# Antibody variants against a UPF0033 domain-containing protein

The target is a UPF0033 domain-containing protein from Gammaproteobacteria.

Target sequence: MNDPNQQLPRIAYEEITTHVVTTDVDASGLRCPLPLLRAKQTLRELASGELLRVRATDAGSVRDFYAFAEISGHALEGFCEQDGCYLYLLRKK

Starting Fv, with heavy (HC) and light (LC) chains each numbered sequentially: VH: QVQLVQSGAEVKKPGASVKVSCKASGYDFLFFLIHWVRQAPGQGLEWMGYINDDIDRLKYNEKFKGKATMTSDTSASTAYMELSSLRSDDTAVYYCARNSDGDPLVLDYWGQGTTVTVSS VL: DIVMTQSPSTLSASVGDRVTITCKASQSIGDKLAWYQQKPGKAPKLLISDADTLQSGVPSRFSGSGSGTEFTLTISSLQPDDFATYFCQQSKEAPLTFGQGTKLEIK

Predicted complex (target, then binder):
């Protein structure tokens, strides 16, 4: 099985933090799978093509968001891992 | 008010099955896991597993695999647990509970419990 | 699985007493320890999470301490409402595991 980290759409920290998004979800301090739950609830309120940025601090979120994007059809368009912080850009299908 | 209301007591014969329901209100059901915990008469608490169908998350305690089946209906804010091939040692109170806001493994609100009695 | 062991199994005490219940984990769980109170015929009620964080609405006479493998629940001055069974639970990892319980009885 391929390593999710090898297939992630990595972008620079400066790029992901300054990206124009529809909304942000701050899931810092939450243990998995809570970051995913928060992100999915927010995605239900977005229109097709809108963009969500998620911040998490649990390393397990990487596998959760990668798997979620594969199954849901929402696009994981950006990822950054820096200093225990994990950032995701998800586009509502 | 966060509330978990479970279905009523059940008396079953060995070999039958039972399905316990847990209806949640007062919070957004999709943000949380529902856990199931059993307590045999005069005994302590045993964790059975948790579920959140919205994120396809389902985890069983290994000792209850094949015995318990957890499902939910997210549109009805209701979780279910079915016990199959009932035996007398399945007699217990079965609780549902939700996790706390910040921790998936801390149980901050509990249902009132459902007594399942299995007798010949 | 992480085994949780409580002591004592039964504790007799009077209103106004200070009591301490201990809980040991079979391996380090950091501060991931919760305490529950259960009265006969009722569901457990969360008292404390993360070893020492008091749940909202729980009286301040309850306190928790410990980390690693040893934890304590302390009730500084027993009230009649406090006679119940107390359970610890490790919240570090699934499967969640509980101590066998401590029944606190009136003397």
């Amino acid at each position: 099985m391929n390593d999710p980290n090898q297939q992630l759409p990595r972008i620079a920290y400066e790029e992901i933090t300054t990206h124009v998004v529809t909304t942000d979800v701050d899931a810092s301090g939450l243990r998995c799978p809570l970051p995913l739950l928060r992100a999915k609830q927010t995605l239900r309120e977005l229109a097709s093509g809108e963009l969500l940025r998620v911040r998490a601090t649990d390393a397990g979120s990487v596998r959760d968001f990668y798997a979620f994007a594969e199954i849901s059809g929402h696009a994981l368009e950006g990822f950054c891992e820096q200093d225990g912080c994990y950032l995701y850009l998800l586009r509502k299908k | 008010q966060v509330q978990l209301v479970q279905s009523g007591a059940e008396v079953k014969k060995p070999g039958a099955s039972v399905k316990v329901s847990c209806k949640a209100s007062g919070y957004d059901f999709l943000f949380f896991l529902i856990h199931w915990v059993r307590q045999a008469p005069g005994q302590g608490l045993e964790w059975m597993g948790y579920i959140n169908d919205d994120i396809d998350r389902l985890k069983y305690n290994e000792k209850f695999k094949g015995k318990a089946t957890m499902t939910s209906d997210t549109s009805a804010s209701t979780a279910y647990m079915e016990l199959s091939s009932l035996r007398s040692d399945d007699t217990a109170v079965y609780y549902c509970a939700r996790n706390s806001d910040g921790d998936p493994l801390v149980l901050d609100y509990w249902g009132q419990g459902t007594t399942v009695t299995v007798s010949s | 699985d992480i085994v949780m062991t409580q002591s004592p199994s039964t504790l007799s005490a009077s209103v106004g007493d200070r009591v301490t219940i201990t809980c040991k984990a079979s391996q380090s769980i950091g501060d991931k320890l919760a305490w529950y109170q259960q009265k006969p015929g009722k569901a457990p009620k969360l008292l404390i999470s993360d070893a020492d964080t008091l749940q909202s609405g729980v009286p301040s006479r309850f306190s928790g301490s410990g980390s690693g493998t040893e934890f304590t629940l302390t009730i500084s001055s027993l009230q009649p409402d406090d006679f119940a069974t107390y359970f610890c639970q490790q919240s570090k990892e699934a499967p969640l595991t509980f101590g066998q319980g401590t029944k606190l009885e009136i003397k």

All structures here, and all verdicts on whether a change strengthens, weakens or preserves binding, are computed rather than measured.

## Step 1

Problem: How does HC F31W + R57K compare with the starting design?

Solution: It scores below the start, which remains the current lead. In CDR-H1, tryptophan lies against target R38 and Q41 as phenylalanine does. In CDR-H2, lysine keeps arginine's contact with target P33 and salt bridge to D64. These contacts do not explain the drop.

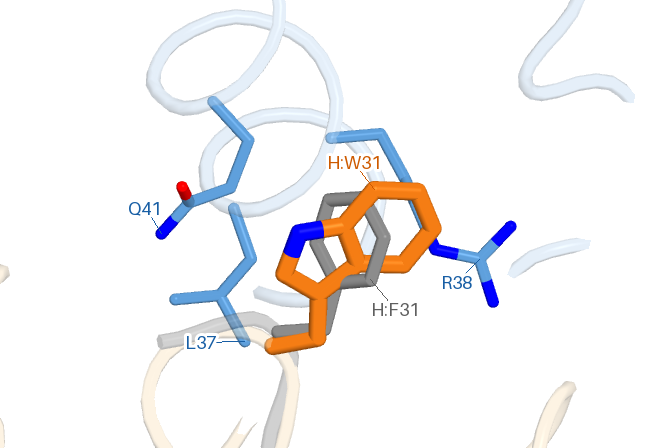
HC F31W near target L37, R38 and Q41, with the old side chain gray, the new one orange and target residues blue. Throughout, dashed lines are the polar contacts of just the one model drawn; the text goes by what most predictions agree on, which may be fewer bonds.

## Step 2

Problem: What does HC R57K + D101I + P104G do?

Solution: Computed binding goes far down, and the variant cannot be placed reliably. In the current lead, HC R57 pairs with target D64, HC D101 has a backbone hydrogen bond with target R38, and HC P104 rests on target R31, P33 and L34. Glycine may loosen CDR-H3, but its share is not isolated.

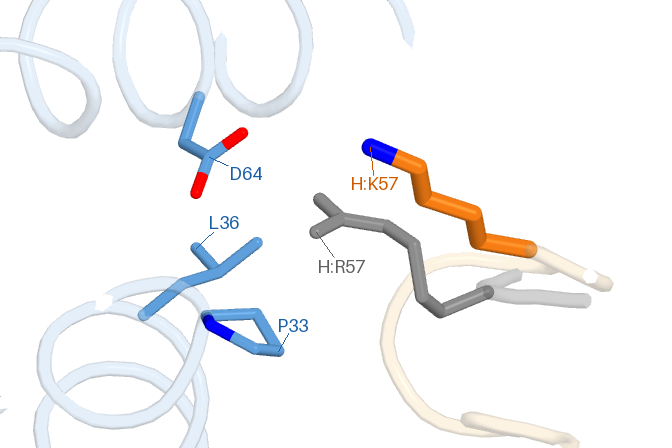
HC R57K, laid onto the earlier pose, near target P33, L36 and D64.

## Step 3

Problem: How does HC L30P + D103F fare?

Solution: It is a much poorer predicted binder, with no dependable pose. The change removes a CDR-H1 leucine that touches target Q41 and R44, and a CDR-H3 carboxylate that pairs with target R31. Either loss could matter.

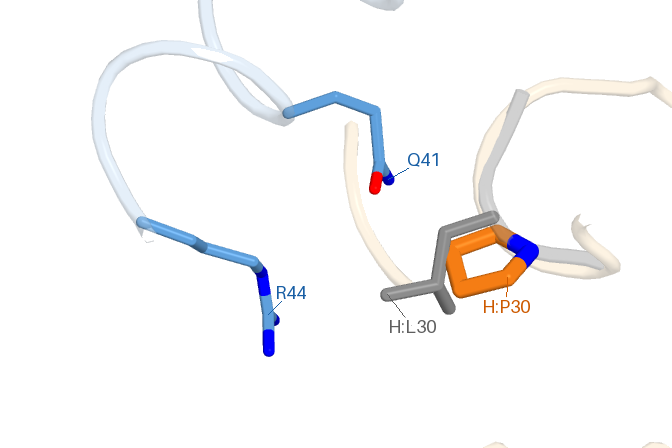
HC L30P, laid onto the earlier pose, near target Q41 and R44.

## Step 4

Problem: What follows from HC R57V + P104W?

Solution: The variant scores far below the current lead, and its placement is uncertain. Valine cannot keep the salt bridge to target D64, and tryptophan may be too bulky for proline's place against target R31, P33 and L34.

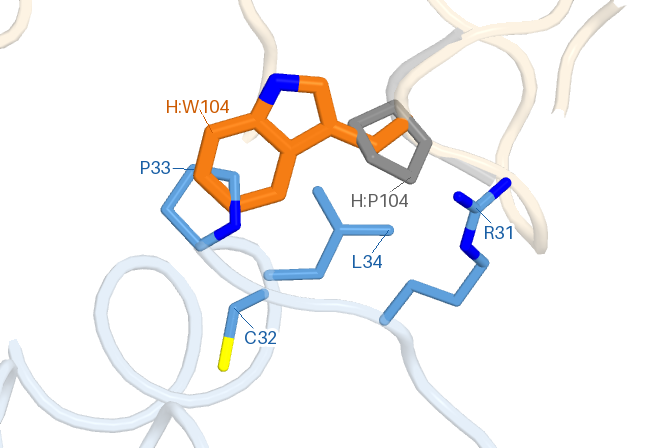
HC P104W, laid onto the earlier pose, near target R31, C32, P33 and L34.

## Step 5

Problem: What is the effect of HC D54R?

Solution: It is predicted to bind far more weakly. This CDR-H2 aspartate holds K40, on a target helix, through a salt bridge and a backbone hydrogen bond. Arginine would probably repel that lysine, though no reliable pose confirms this.

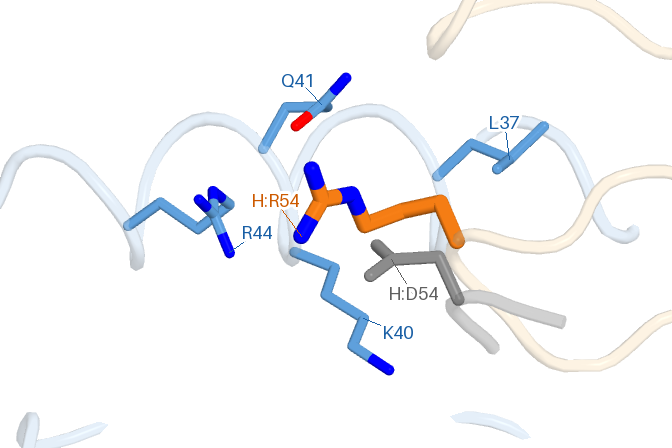
HC D54R with target L37, K40, Q41 and R44.

## Step 6

Problem: Where does HC I55Y + D103Q rank?

Solution: It scores below the current lead. HC I55 nestles against target P33, L36, L37 and K40, whereas tyrosine finds no lasting contact. HC Q103 only grazes target R31 and L34, giving up aspartate's salt bridge. A new bridge from HC D101 to target R38 apparently does not compensate.

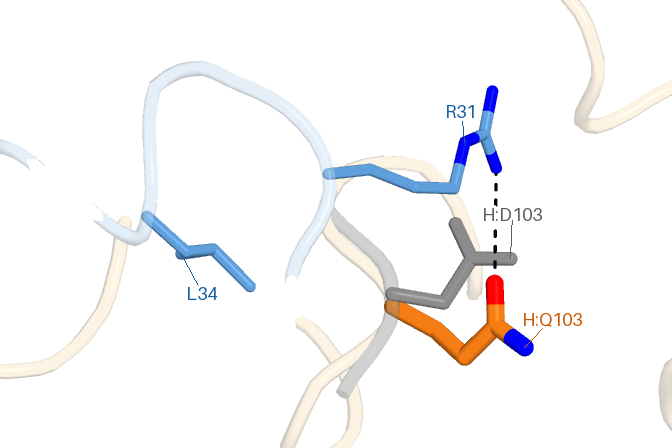
HC D103Q with target R31 and L34.

## Step 7

Problem: What happens with HC F31S + D103Q?

Solution: Computed binding goes down sharply, leaving no trustworthy pose. Serine is probably too small to cover target R38 and Q41 as phenylalanine does, and glutamine lacks the charge that complements target R31.

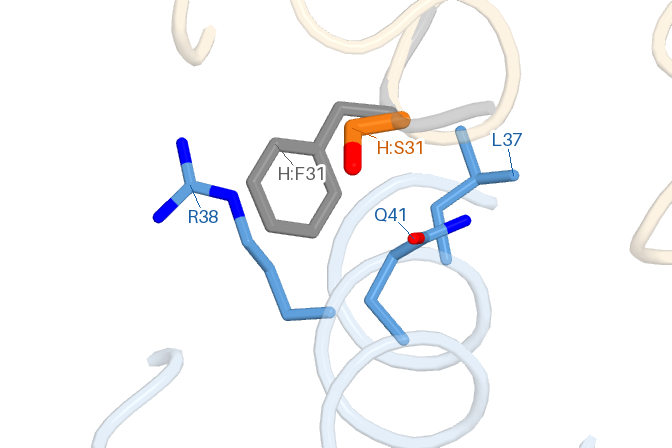
HC F31S, laid onto the earlier pose, near target L37, R38 and Q41.

## Step 8

Problem: How does HC G102K + P104I fare?

Solution: It is predicted to bind more tightly and becomes the current lead. Within CDR-H3, isoleucine keeps proline's contacts with target R31, P33 and L34, while lysine only brushes target L30 and L34. Farther away, HC D28 gains a salt bridge to target R44, and HC F31 shifts from target R38 toward K40 and R44. The benefit may be indirect, and neither substitution can take sole credit.

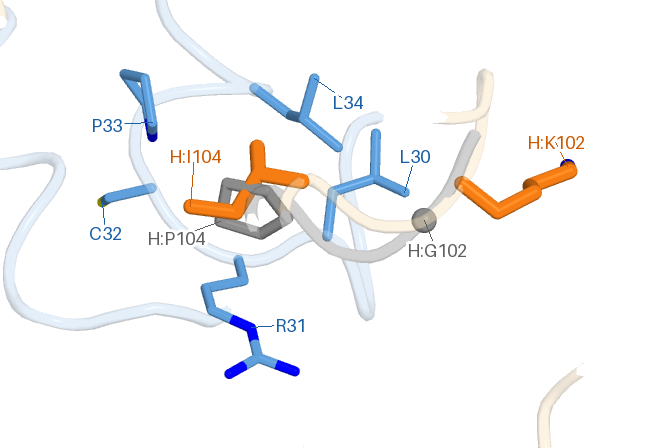
HC G102K + P104I with target L30, R31, P33 and L34.

## Step 9

Problem: What does HC D28N + D108E do?

Solution: Computed binding goes down. Neutral HC N28 in CDR-H1 loses the salt bridge to target R44 and scarcely reaches Q41. HC position 108 has no stable target contact with either side chain, so the lost bridge seems the likelier cause.

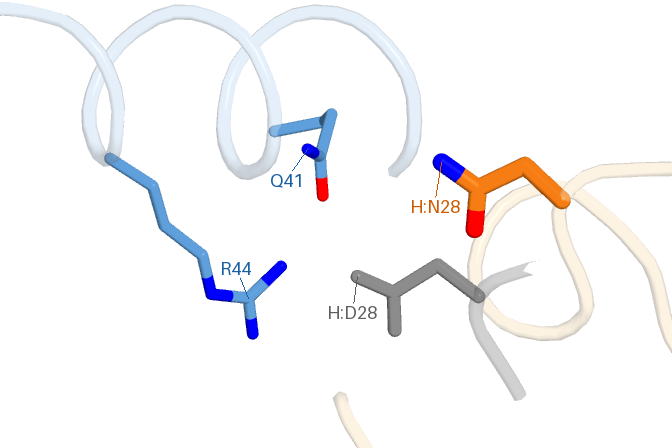
HC D28N with target Q41 and R44.

## Step 10

Problem: Where does HC D54N + LC S91Y rank?

Solution: It scores far below the current lead. HC N54 offers target K40 a hydrogen bond in place of a salt bridge, and HC I55 loses target L36 and K40. In CDR-L3, LC Y91 keeps the backbone hydrogen bond to target R31. A need for negative charge at HC 54 would fit step 5, though the tyrosine may contribute.

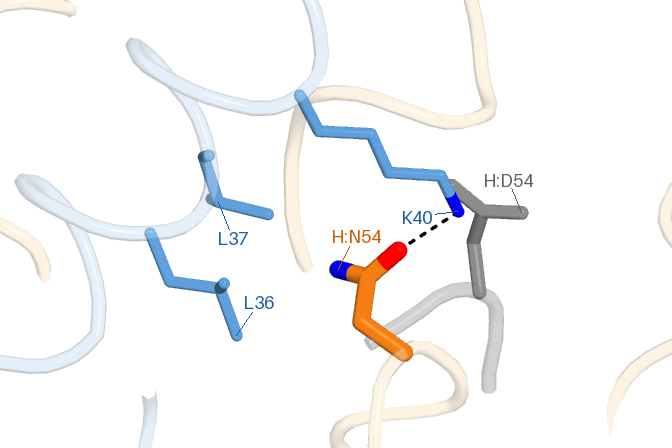
HC D54N near target L36, L37 and K40, with the old binder laid onto the new pose.

## Step 11

Problem: What does HC D28N do alone?

Solution: It gives a poorer predicted binder, so the drop in step 9 does not require HC D108E. HC 28 again loses its bridge to target R44, and HC F31 leaves target K40 and R44. HC D54 picks up target R44, seemingly without making up the difference.

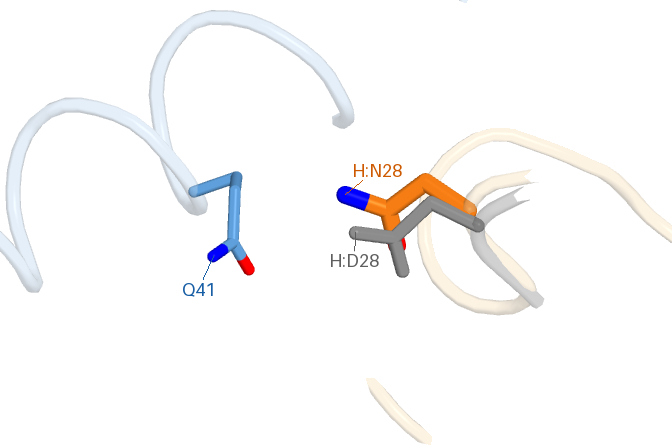
HC D28N near target Q41, with the old binder laid onto the new pose.

## Step 12

Problem: What follows from HC F31R + L33I?

Solution: The variant is predicted to bind much more weakly. HC R31 hydrogen-bonds to target Q41 but brings positive charge close to target R38. HC I33 reaches target L37, while HC I55 loses target P33, L37 and K40. Both repulsion and disturbed packing are plausible causes.

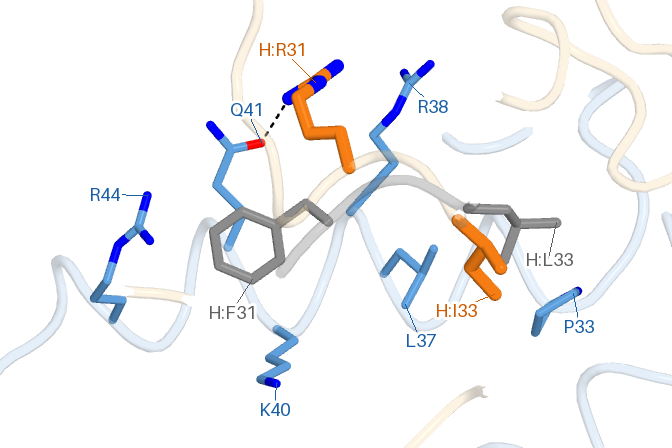
HC F31R + L33I with target P33, L37, R38 and Q41.

## Step 13

Problem: How does HC I55W + R57H + N99F compare?

Solution: It scores far below the current lead and has no credible pose. Tryptophan may crowd the patch around target L36 and L37, and the shorter, mostly neutral histidine is an unlikely partner for target D64. Phenylalanine adds bulk where HC N99 only skims target L34.

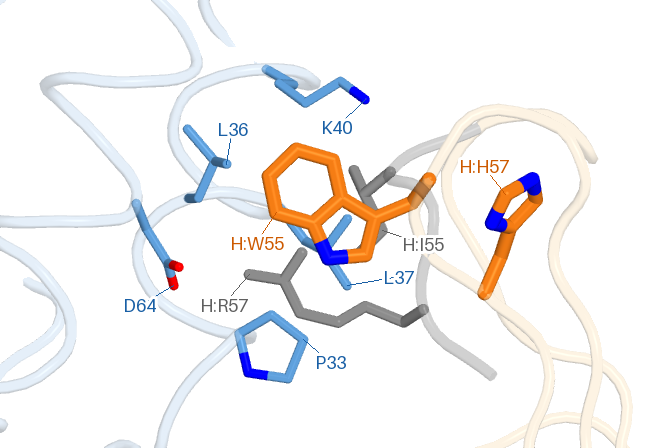
HC I55W + R57H with target P33, L36, L37, K40 and D64.

## Step 14

Problem: What is the effect of HC L33F?

Solution: Computed binding is about unchanged, and the change is not carried forward. The CDR-H1 ring settles against target P33, which leucine hardly reaches. HC K102 gains a backbone-to-backbone hydrogen bond with target R31, while HC I104 loses contact with that arginine. Gains and losses may cancel.

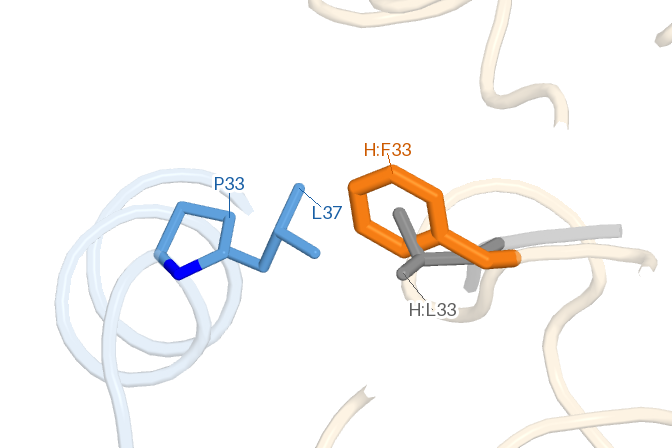
HC L33F with target P33 and L37.

## Step 15

Problem: What happens with LC K92D?

Solution: It is a far poorer predicted binder. An acid near target R31 might look attractive, but this CDR-L3 position keeps its backbone hydrogen bond to that arginine and gains no salt bridge. HC I55 meanwhile loses target P33, L37 and K40. The local contacts do not explain so large a drop.

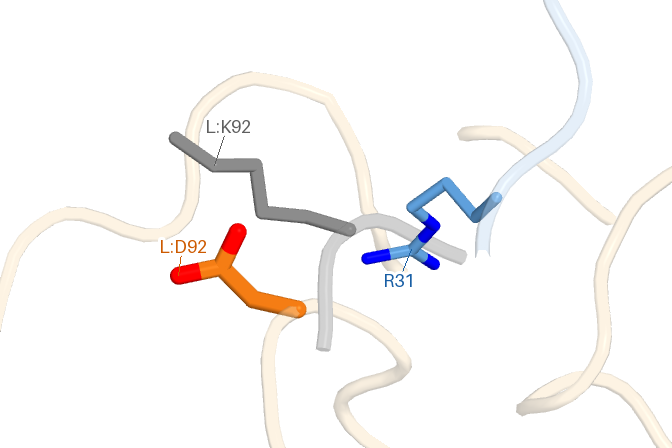
LC K92D with target R31.

## Step 16

Problem: Where does HC D28N + F31L + I104P rank?

Solution: It scores above the current lead and replaces it. HC L31 lies against target L37, R38 and Q41, where phenylalanine meets K40, Q41 and R44. HC N28 gives up the bridge to target R44, and HC D54 gains one. Restored HC P104 keeps target R31, P33 and L34, while HC K102 now rests on target L30 and bonds backbone to backbone with target R31.

Since HC D28N alone lowers computed binding, the gain probably comes from the leucine, the proline or the combination.

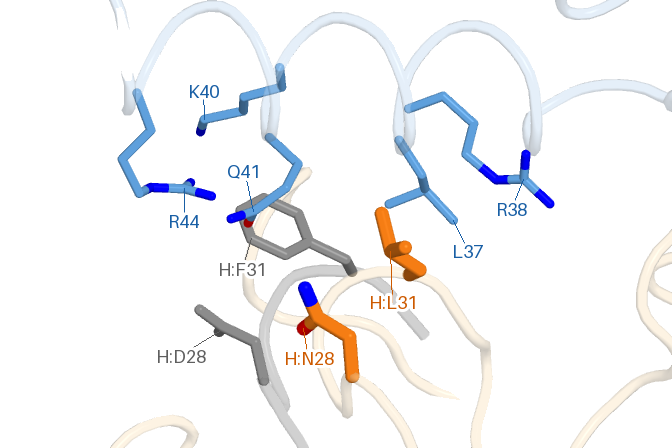
HC D28N + F31L with target L37, R38, K40, Q41 and R44.

## Step 17

Problem: What does HC L33F do in this background?

Solution: Computed binding goes up, and the variant becomes the current lead. Phenylalanine again turns a glancing contact with target P33 into real packing, as aromatic rings often do against proline. Unlike in step 14, no other contacts shift, which suggests that the ring's value depends on the surrounding binder residues.

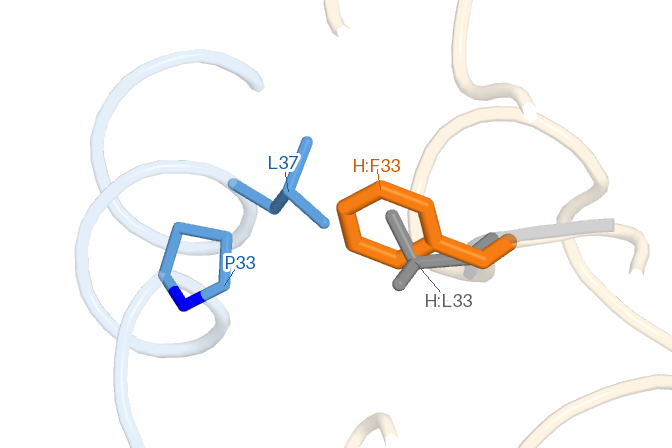
HC L33F with target P33 and L37.

## Step 18

Problem: How does HC R57L fare?

Solution: It is predicted to bind more weakly. Leucine keeps target P33 and adds L37, but forfeits the salt bridge to D64. HC D54 also loses its backbone hydrogen bond to target K40 and its bridge to R44. Extra nonpolar packing appears not to replace these polar contacts.

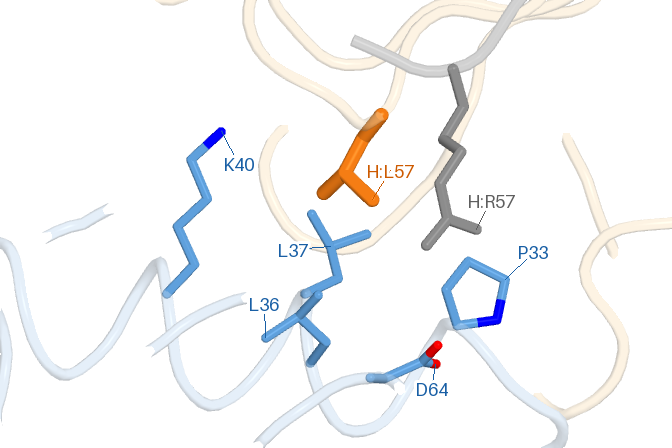
HC R57L with target P33, L36, L37, K40 and D64.

## What the predictions favor

The best design is the one from step 17. It carries HC D28N + F31L + L33F + G102K and scores far above the start.

Final sequence: VH: QVQLVQSGAEVKKPGASVKVSCKASGYNFLLFFIHWVRQAPGQGLEWMGYINDDIDRLKYNEKFKGKATMTSDTSASTAYMELSSLRSDDTAVYYCARNSDKDPLVLDYWGQGTTVTVSS VL: DIVMTQSPSTLSASVGDRVTITCKASQSIGDKLAWYQQKPGKAPKLLISDADTLQSGVPSRFSGSGSGTEFTLTISSLQPDDFATYFCQQSKEAPLTFGQGTKLEIK

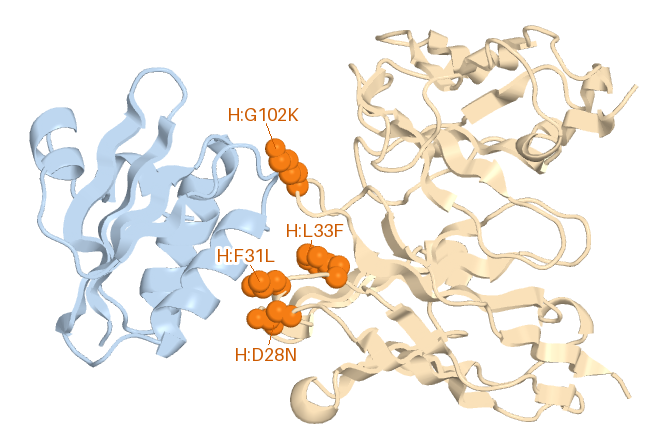
The final complex, with the target pale blue, the binder pale orange and side chains that differ from the start as orange spheres.

The predictions favor compact nonpolar side chains on the target's hydrophobic patch: HC I55 on target P33, L36 and L37, HC P104 on target P33 and L34, and HC L31 along target L37, R38 and Q41. Isoleucine also fits at HC 104. Phenylalanine at HC 33 covers target P33, with a benefit that depends on the background.

Around that patch, they favor complementary charges: an acid at HC 54 for target K40 and R44, an acid at HC 103 for target R31, and arginine at HC 57 for target D64. Backbone hydrogen bonds from HC K102, LC S91 and LC K92 also hold target R31.

The clearest things to avoid are reversing the charge at HC 54 or LC 92 and trading HC R57 for leucine. Combined changes argue, less directly, against large aromatics at HC 55 or 104, glycine at HC 104, serine or arginine at HC 31, and a neutral residue at HC 103.